# A nanobody against an archaeal thiamine pyrophosphate enzyme

A tyrosine sits between a proline and a glycine in a lysine-flanked surface loop of our target, the N-terminal TPP-binding domain-containing protein of an archaeal thiamine pyrophosphate enzyme. That loop, a nearby helix and the surrounding charged residues form the site for a 116-residue nanobody. Every structure and binding effect here is computed, and however reasonable they look, none has been measured.

Target sequence: MNKLDLTDYDIIVGVPCSKFKNILDYSNCIIVTREDEGVALAVGAYLSGKKPLVFVQSSGFMNTLDILTSLCKPYGIKIPLLISLRTKPEHHEFCGMITEDLLKLLRLVEGKDYFLVRE

Starting nanobody: EVQLVESGGGLVQAGGSLRLSCAASGSLSDSVYLGWYRQAPGKQRVVVASINILGVIQYSNSVKGRFTISRDNAKNTVYLQMNSLKPEDTAVYYCWLETLLSIDYWGQGTQVTVSS

Backbone model:
């Protein structure tokens, strides 16, 4: 399992989360409004031959499932994800609890396809 | 079912070149990704280069500019041209294929040893 090395990526895009403050320098990132918008931009970068990384919190991961399953998977477009697992406050609890199960169901591998920031 | 057979590994002096080949056979219609991984002694297997079904190529930063992945359109063969080899490139090189359902197939591996 590989550790995250930000120098591996040409473009880092996503939606900020407080869990990323000690990991990302947002002045070097592209900030988007929705997580699936971040994946769509990363797909464009990938198609141009660049290496993207997308950062999202676990609740925002949920809105990326359409583009990941309908575009990325069928066409072999691998978009690495940096995911903050959030179970607090209460409205994050359920999606935080099921995020790892969803990643396994999508057949994604930690250290290869995604990297988790845990509390 | 997919079978991958690598060839072309060996011992080479630093600065030299090698070309690896991988012949793929079997049920290839579901393949979405094809490429090369390597595993150095005591390290994890890591990606070197890949081609997806759209023809998009990706390289690890450690090999970009030195290695070239290519595919034979008439055959199910993928190549890795390795130039300007360094001792750090010493590893077992594996051909790799990934299917739509994220099933990975691996070749047997071919040893590449770069002497200083």
């Amino acid at each position: 399992m590989n550790k995250l090395d930000l120098t591996d990526y040409d473009i880092i895009v996503g939606v900020p989360c407080s869990k990323f403050k000690n990991i990302l320098d947002y002045s070097n990132c592209i900030i988007v409004t929705r997580e699936d918008e971040g994946v769509a931009l990363a797909v464009g970068a990938y198609l141009s031959g660049k290496k993207p990384l997308v950062f999202v919190q676990s609740s925002g991961f949920m809105n990326t499932l359409d583009i990941l399953t309908s575009l990325c998977k069928p066409y072999g477009i691998k978009i690495p994800l940096l995911i903050s697992l959030r179970t607090k406050p209460e409205h994050h609890e359920f999606c935080g609890m099921i995020t790892e199960d969803l990643l396994k169901l999508l057949r994604l591998v930690e250290g290869k396809d995604y990297f988790l920031v845990r509390e | 079912e997919v079978q991958l057979v690598e060839s072309g590994g060996g011992l080479v002096q630093a600065g030299g070149s090698l070309r690896l080949s991988c012949a793929a056979s079997g049920s290839l219609s579901d393949s979405v990704y094809l490429g090369w991984y390597r595993q150095a002694p005591g390290k994890q297997r890591v990606v070197v280069a890949s081609i997806n079904i759209l023809g998009v190529i990706q390289y690890s930063n450690s090999v970009k500019g030195r290695f070239t992945i290519s595919r034979d359109n008439a055959k199910n063969t993928v190549y890795l041209q390795m130039n300007s080899l360094k001792p750090e490139d010493t590893a077992v090189y594996y051909c790799w294929l990934e299917t739509l359902l994220s099933i990975d197939y691996w070749g047997q591996g071919t040893q590449v040893t770069v002497s200083s």

Numbering runs sequentially along each chain and follows no antibody scheme. The nanobody's CDR1 and CDR2 meet the target loop around Y75 and G76, and CDR2 continues across helical Y46 and L47 to K51. CDR3 faces the target's basic residues K73, K78, R107 and K112. Each step mutates the incumbent, the best design so far, and is judged against it.

## Step 1: V56F and I57T

In CDR2, V56 rests against target Y46 and L47, while I57 only grazes target G49. Changing them to phenylalanine and threonine is predicted to be tolerated, with no real gain, so the incumbent stays.

F56 keeps the contact with L47 but leaves Y46. That target tyrosine also loses its hydrogen bond from binder N52 and gains one, at its backbone, from binder Q58. These shifts may roughly cancel.

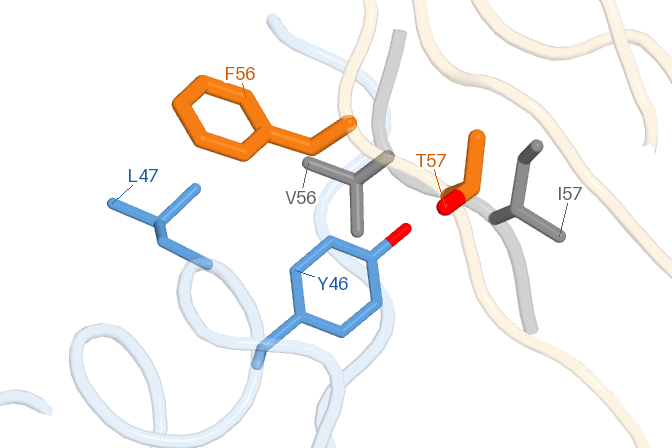
V56F and I57T near target Y46 and L47, with old side chains in gray, new ones in orange and target residues in blue. Dashes in these pictures mark polar contacts in a single prediction; only those that persist from model to model count as bonds in the text.

## Step 2: V32I and L54G

V32 in CDR1 lies against target G76, and L54 in CDR2 against target Y75. Isoleucine and glycine in their places are predicted to be severely damaging.

The variant cannot be placed on the target with any confidence. Glycine is my suspect, since it removes a hydrophobic partner for Y75 and loosens the loop, but the pair does not separate the effects.

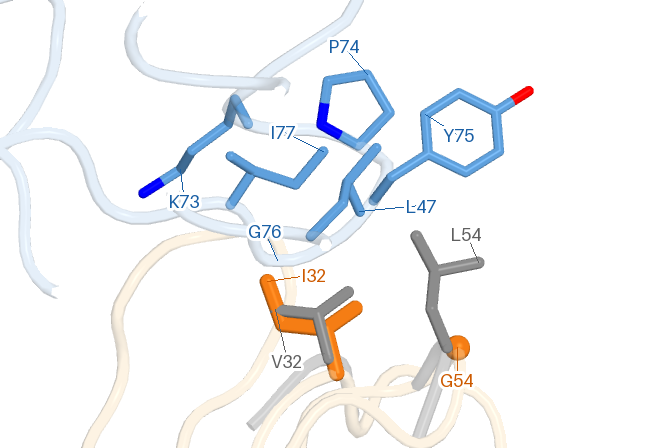
V32I and L54G with target L47 and the loop from K73 to I77.

## Step 3: N52P

Binder N52 hydrogen-bonds to target Y46 and to the backbone of Y75 and G76, and it sits snugly against G76. Proline here is expected to hurt badly.

No reliable complex emerges. Proline has no side-chain amide to offer the target backbone, and its ring constrains the start of CDR2. Either could explain the loss.

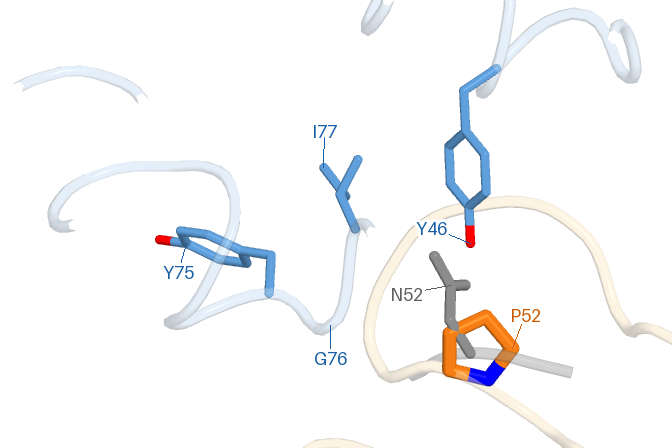
N52P beside target Y46, Y75, G76 and I77.

## Step 4: Y59F and S102H

Binder Y59 uses its backbone to hydrogen-bond with target K51. S102, in CDR3, hydrogen-bonds to target K73 and leans on R107. The prediction for phenylalanine at 59 with histidine at 102 is harmful, and the pair is dropped.

F59 keeps the backbone bond. H102 still touches K73 but loses both the hydrogen bond and the R107 contact, which makes it the likelier cause. An imidazole may fit poorly where a small hydroxyl serves.

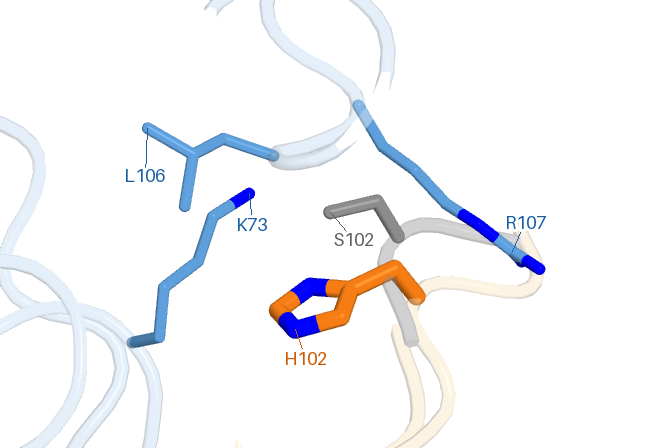
S102H among target K73, L106 and R107.

## Step 5: L101Q

L101 in CDR3 reaches target R107 through a backbone hydrogen bond. Swapping it for glutamine is predicted to be harmless but no improvement, and the incumbent keeps its leucine.

Q101 makes the same bond. Because the main chain supplies the contact, the side chain probably matters little.

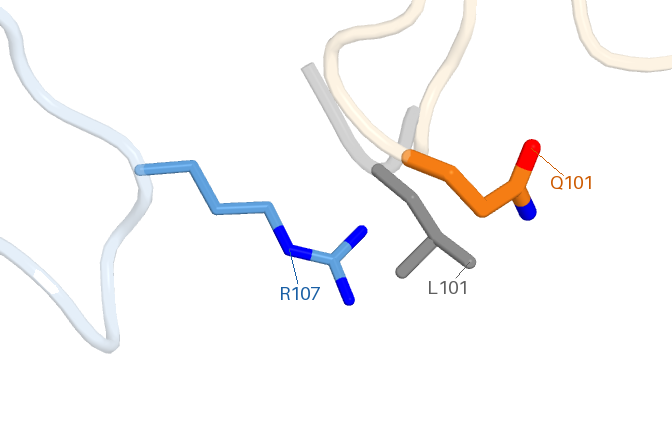
L101Q next to target R107.

## Step 6: I53V

Binder I53 lies against target Y75, and valine shortens it by one carbon. The mutation is predicted to be neutral and is not kept.

V53 still reaches the tyrosine, so a smaller branched hydrophobic side chain appears sufficient.

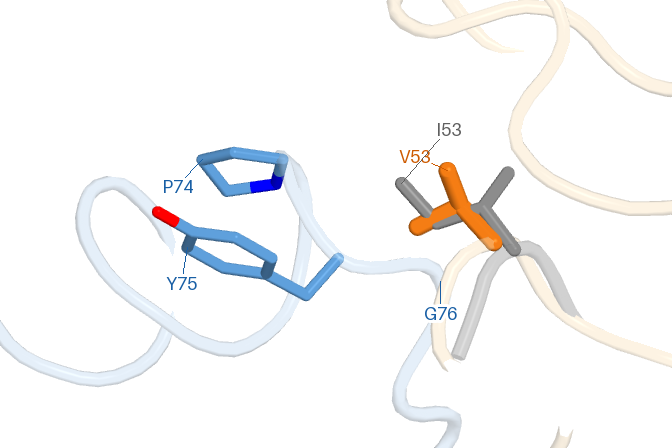
I53V with target P74, Y75 and G76.

## Step 7: S102R

Binder S102, with its hydrogen bond to target K73 and its contact with R107, now becomes arginine. This is predicted to be highly damaging.

The model no longer settles on a trustworthy binding mode. A long cation between a lysine and an arginine probably suffers both crowding and repulsion.

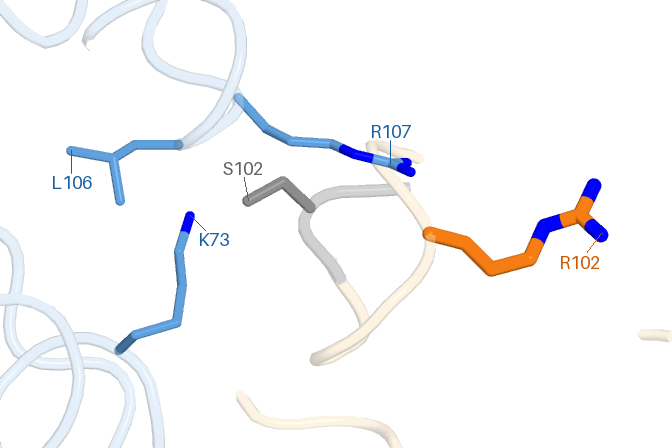
S102R, with the variant laid onto the earlier design's pose, near target K73, L106 and R107.

## Step 8: V32T and Q58I

Binder V32 touches target G76, while Q58 in CDR2 lies against target Y46 and hydrogen-bonds to the backbone of K50. With threonine at 32 and isoleucine at 58, predicted binding is essentially unchanged, and the incumbent stands.

T32 only skims the target loop from K73 to G76. I58 gives up the hydrogen bond but nestles against target Y46, G49 and K51, and binder N52 trades its bond to Y46 for plain contact. Broader packing at 58 may offset a looser fit at 32.

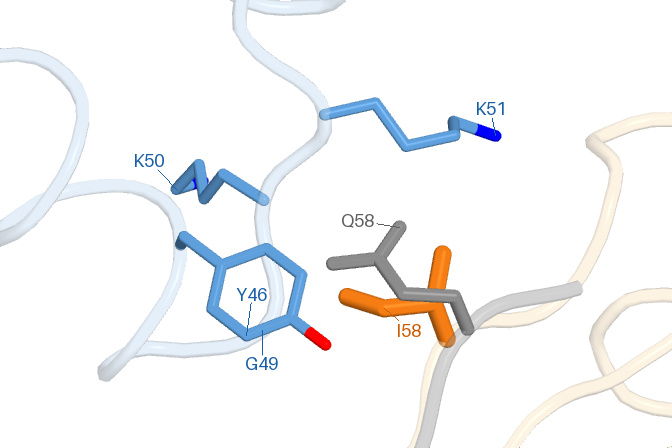
Q58I with target Y46, G49, K50 and K51.

## Step 9: Y33R and V56L

Y33 in CDR1 hydrogen-bonds to target Y46 and lies against G76 and K78, and binder V56 covers target Y46 and L47. Putting arginine at 33 and leucine at 56 is expected to hurt a great deal.

There is no dependable structure to inspect. A positive charge beside target K78 is a plausible cause, although the leucine may contribute.

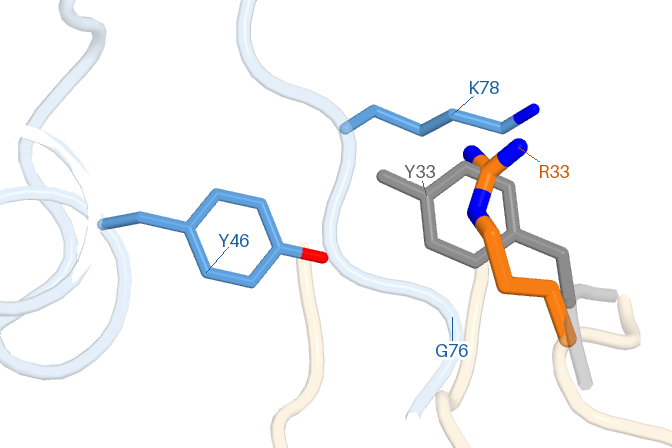
Y33R near target Y46, G76 and K78.

## Step 10: V56T and Q58I

Binder V56 contacts target Y46 and L47, and Q58 contacts Y46 and bonds to the K50 backbone. Threonine at 56 with isoleucine at 58 is predicted to be advantageous, and this design becomes the incumbent.

T56, close to valine in shape, keeps both contacts. I58 again spreads across target Y46, G49 and K51, and binder N52 again loses its hydrogen bond to Y46. Nonpolar packing seems to suit this patch, but I58 gives no net gain alongside V32T, so the credit belongs to the pair.

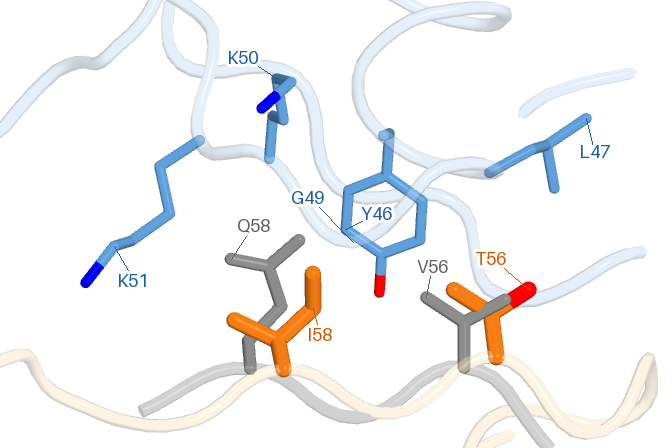
Q58I and V56T against target Y46, L47, G49, K50 and K51.

## Step 11: V32I and I57Q

Binder V32 sits against target G76, and I57 makes only glancing contact with target G49. Replacing them with isoleucine and glutamine is predicted to be helpful, and both are carried forward.

I32 brushes target K73, P74 and G76, while Q57 stays marginal. Binder Y33 now hydrogen-bonds to target Y46, leaving the backbone of G76, I77 and K78 that it engages in the step 10 model. These contacts do not clearly explain the gain. Still, I32 can evidently be accommodated, which strengthens the case against L54G in step 2.

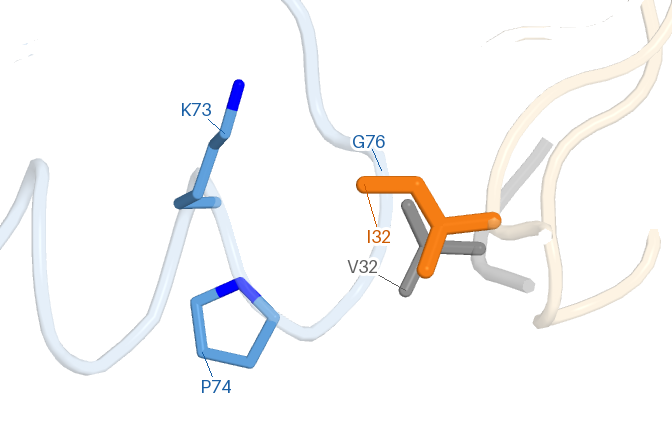
V32I beside target K73, P74 and G76.

## Step 12: T56A and I58V

Binder T56 touches target Y46 and L47, and I58 touches Y46, G49 and K51. Trimming them to alanine and valine is predicted to be very harmful.

A56 no longer reaches Y46, V58 loses G49, and the nanobody's framework N61 loses a hydrogen bond to the backbone of target T7. F56 also leaves Y46 in step 1 without a net cost, so the likelier problem is the combined loss of bulk over this patch.

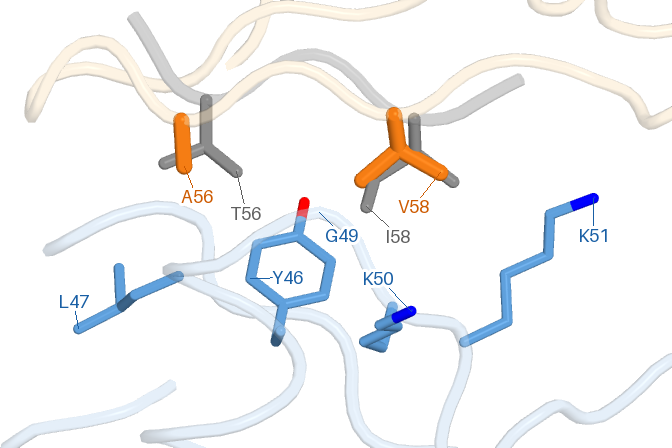
I58V and T56A with target Y46, L47, G49, K50 and K51.

## Step 13: Y33M and E98M

Binder Y33 bonds to target Y46 and contacts G76 and K78. In the incumbent, E98 of CDR3 forms salt bridges with target K73, K78 and K112. Methionine at both positions is predicted to be severely damaging.

The complex can no longer be modelled convincingly. Removing the carboxylate from a cluster of lysines is the most natural explanation, though neither mutation is tested alone.

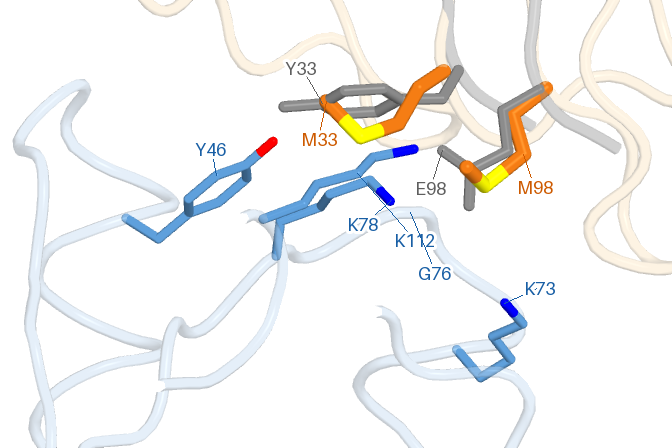
E98M and Y33M, with the variant laid onto the earlier design's pose, near target Y46, K73, G76, K78 and K112.

## Step 14: Y33L and T56P

Binder Y33, which engages target Y46, G76 and K78, becomes leucine, and T56, on target Y46 and L47, becomes proline. Together they are expected to hurt substantially.

L33 touches only K78, while P56 keeps the threonine's partners. Binder N52 gains a hydrogen bond and contact with target Y46 but no longer rests on G76, and binder L100 loses contact with target K73. The interface seems to shift, perhaps because proline strains the CDR2 backbone.

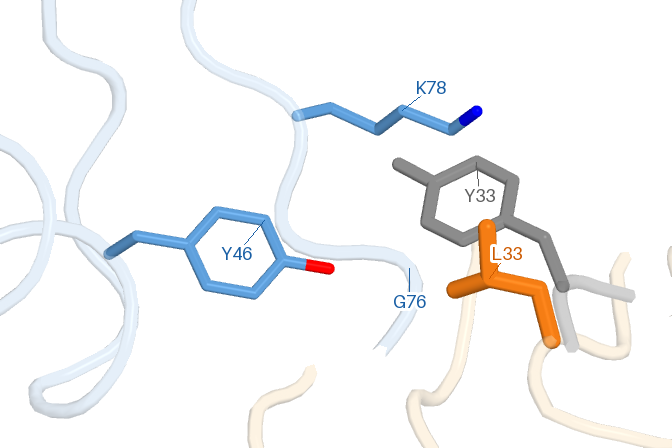
Y33L with target Y46, G76 and K78.

## Step 15: S102E and D104E

Binder S102 hydrogen-bonds to target K73 and the backbone of R107, and also lies against R107. D104 forms a salt bridge with target K112. Glutamate at both positions is predicted to be strongly harmful.

E102 makes a salt bridge with K73 and still touches R107, but the serine's bond to that backbone is gone, and E104 hardly reaches K112. Elsewhere, binder I32 gains contact with target P74 and Y33 loses its bond to Y46. Even on this basic surface, reach and geometry seem to count as much as charge.

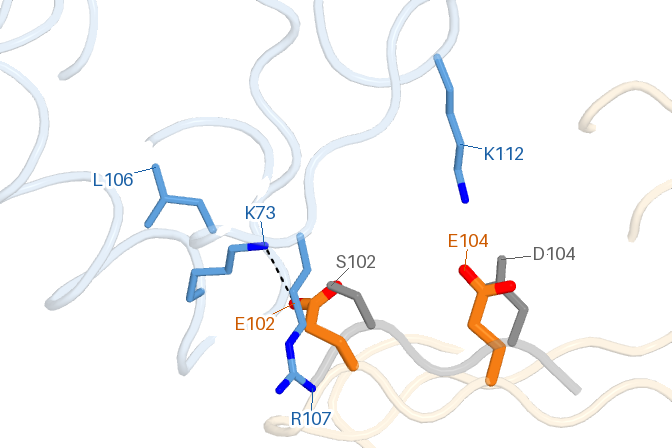
S102E and D104E among target K73, L106, R107 and K112.

## Step 16: N52W and I53V

Binder N52 sits against target G76 and bonds to the backbone of Y75 and G76, while I53 contacts Y75. The combination of tryptophan and valine is predicted to be deeply damaging.

No credible bound arrangement is found. Valine alone is tolerated in step 6, on the starting design, so tryptophan is probably responsible. Like proline, it cannot reproduce the compact amide's bonds to the target loop.

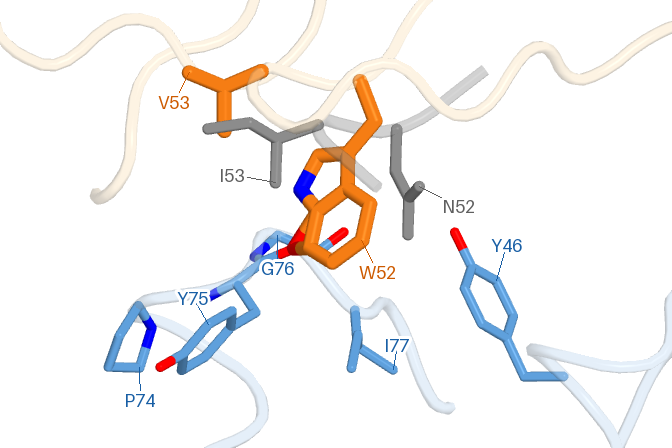
N52W and I53V with target Y46, P74, Y75, G76 and I77.

## Step 17: I53N and T56Y

Binder I53 rests on target Y75, and T56 on target Y46 and L47. Asparagine at 53 with tyrosine at 56 is expected to hurt severely.

The nanobody's placement becomes too uncertain to read. Since phenylalanine is accommodated at 56 in step 1, aromatic bulk alone is a weak explanation. Losing a hydrophobic partner for Y75 seems likelier, but the effects are not separated.

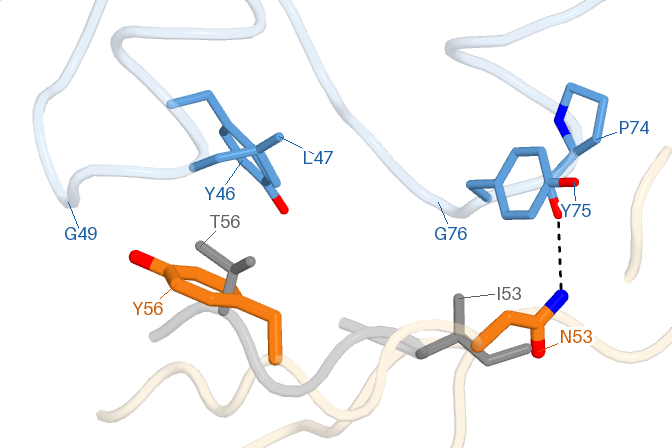
T56Y and I53N with target Y46, L47, G49, P74, Y75 and G76.

## Step 18: Y33L

Binder Y33, hydrogen-bonded to target Y46 and lying against G76 and K78, is changed to leucine on its own. The mutation is predicted to be advantageous and joins the incumbent.

L33 keeps only the K78 contact, and neighboring I32 now settles against target K73. Leucine may suit the aliphatic stem of K78 while letting CDR1 seat better, and the tyrosine's hydrogen bond appears dispensable. Because step 14 differs only by T56P, the proline accounts for that predicted loss.

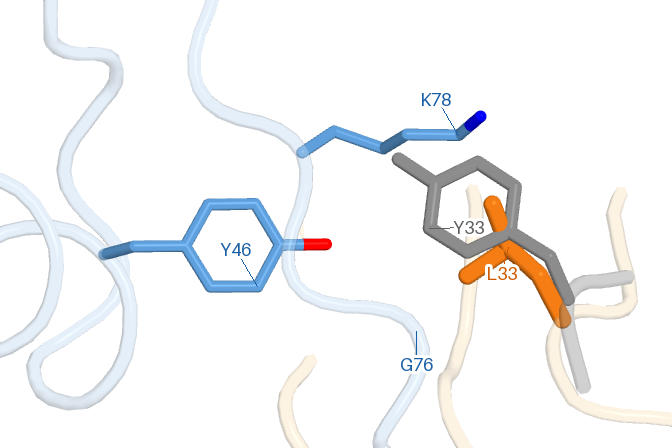
Y33L near target Y46, G76 and K78.

## The resulting design

The best design is the one from step 18, carrying V32I, Y33L, V56T, I57Q and Q58I. It is predicted to bind far better than the starting nanobody, and its interface is modelled with confidence.

Final nanobody: EVQLVESGGGLVQAGGSLRLSCAASGSLSDSILLGWYRQAPGKQRVVVASINILGTQIYSNSVKGRFTISRDNAKNTVYLQMNSLKPEDTAVYYCWLETLLSIDYWGQGTQVTVSS

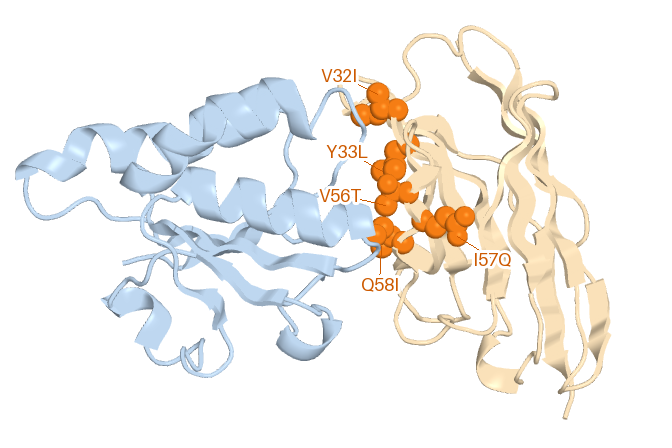
The whole final complex, with the target in pale blue, the binder in pale orange and side chains that differ from the start as orange spheres.

## What this target wants from a binder

At the target's Y75 and G76 loop, the predictions favor asparagine at binder position 52 to bond with the backbone, and hydrophobic side chains at 53 and 54 to cover the tyrosine. Aliphatic residues at 32 and 33 suit the adjoining target K73, G76 and K78. Over target Y46, L47, G49 and K51, the favored combination is threonine at 56 with isoleucine at 58. Binder positions 57 and 101 appear permissive, their contacts being marginal or made through the backbone.

Facing the target's basic residues, the predictions favor keeping glutamate at 98, aspartate at 104 and a small serine at 102, although the evidence for the acids comes from paired mutations. They argue against proline at 52 or 56, tryptophan at 52, and shrinking 56 and 58 together. They also disfavor stripping hydrophobic cover from target Y75, enlarging binder 102, or bringing arginine up against this already positive surface.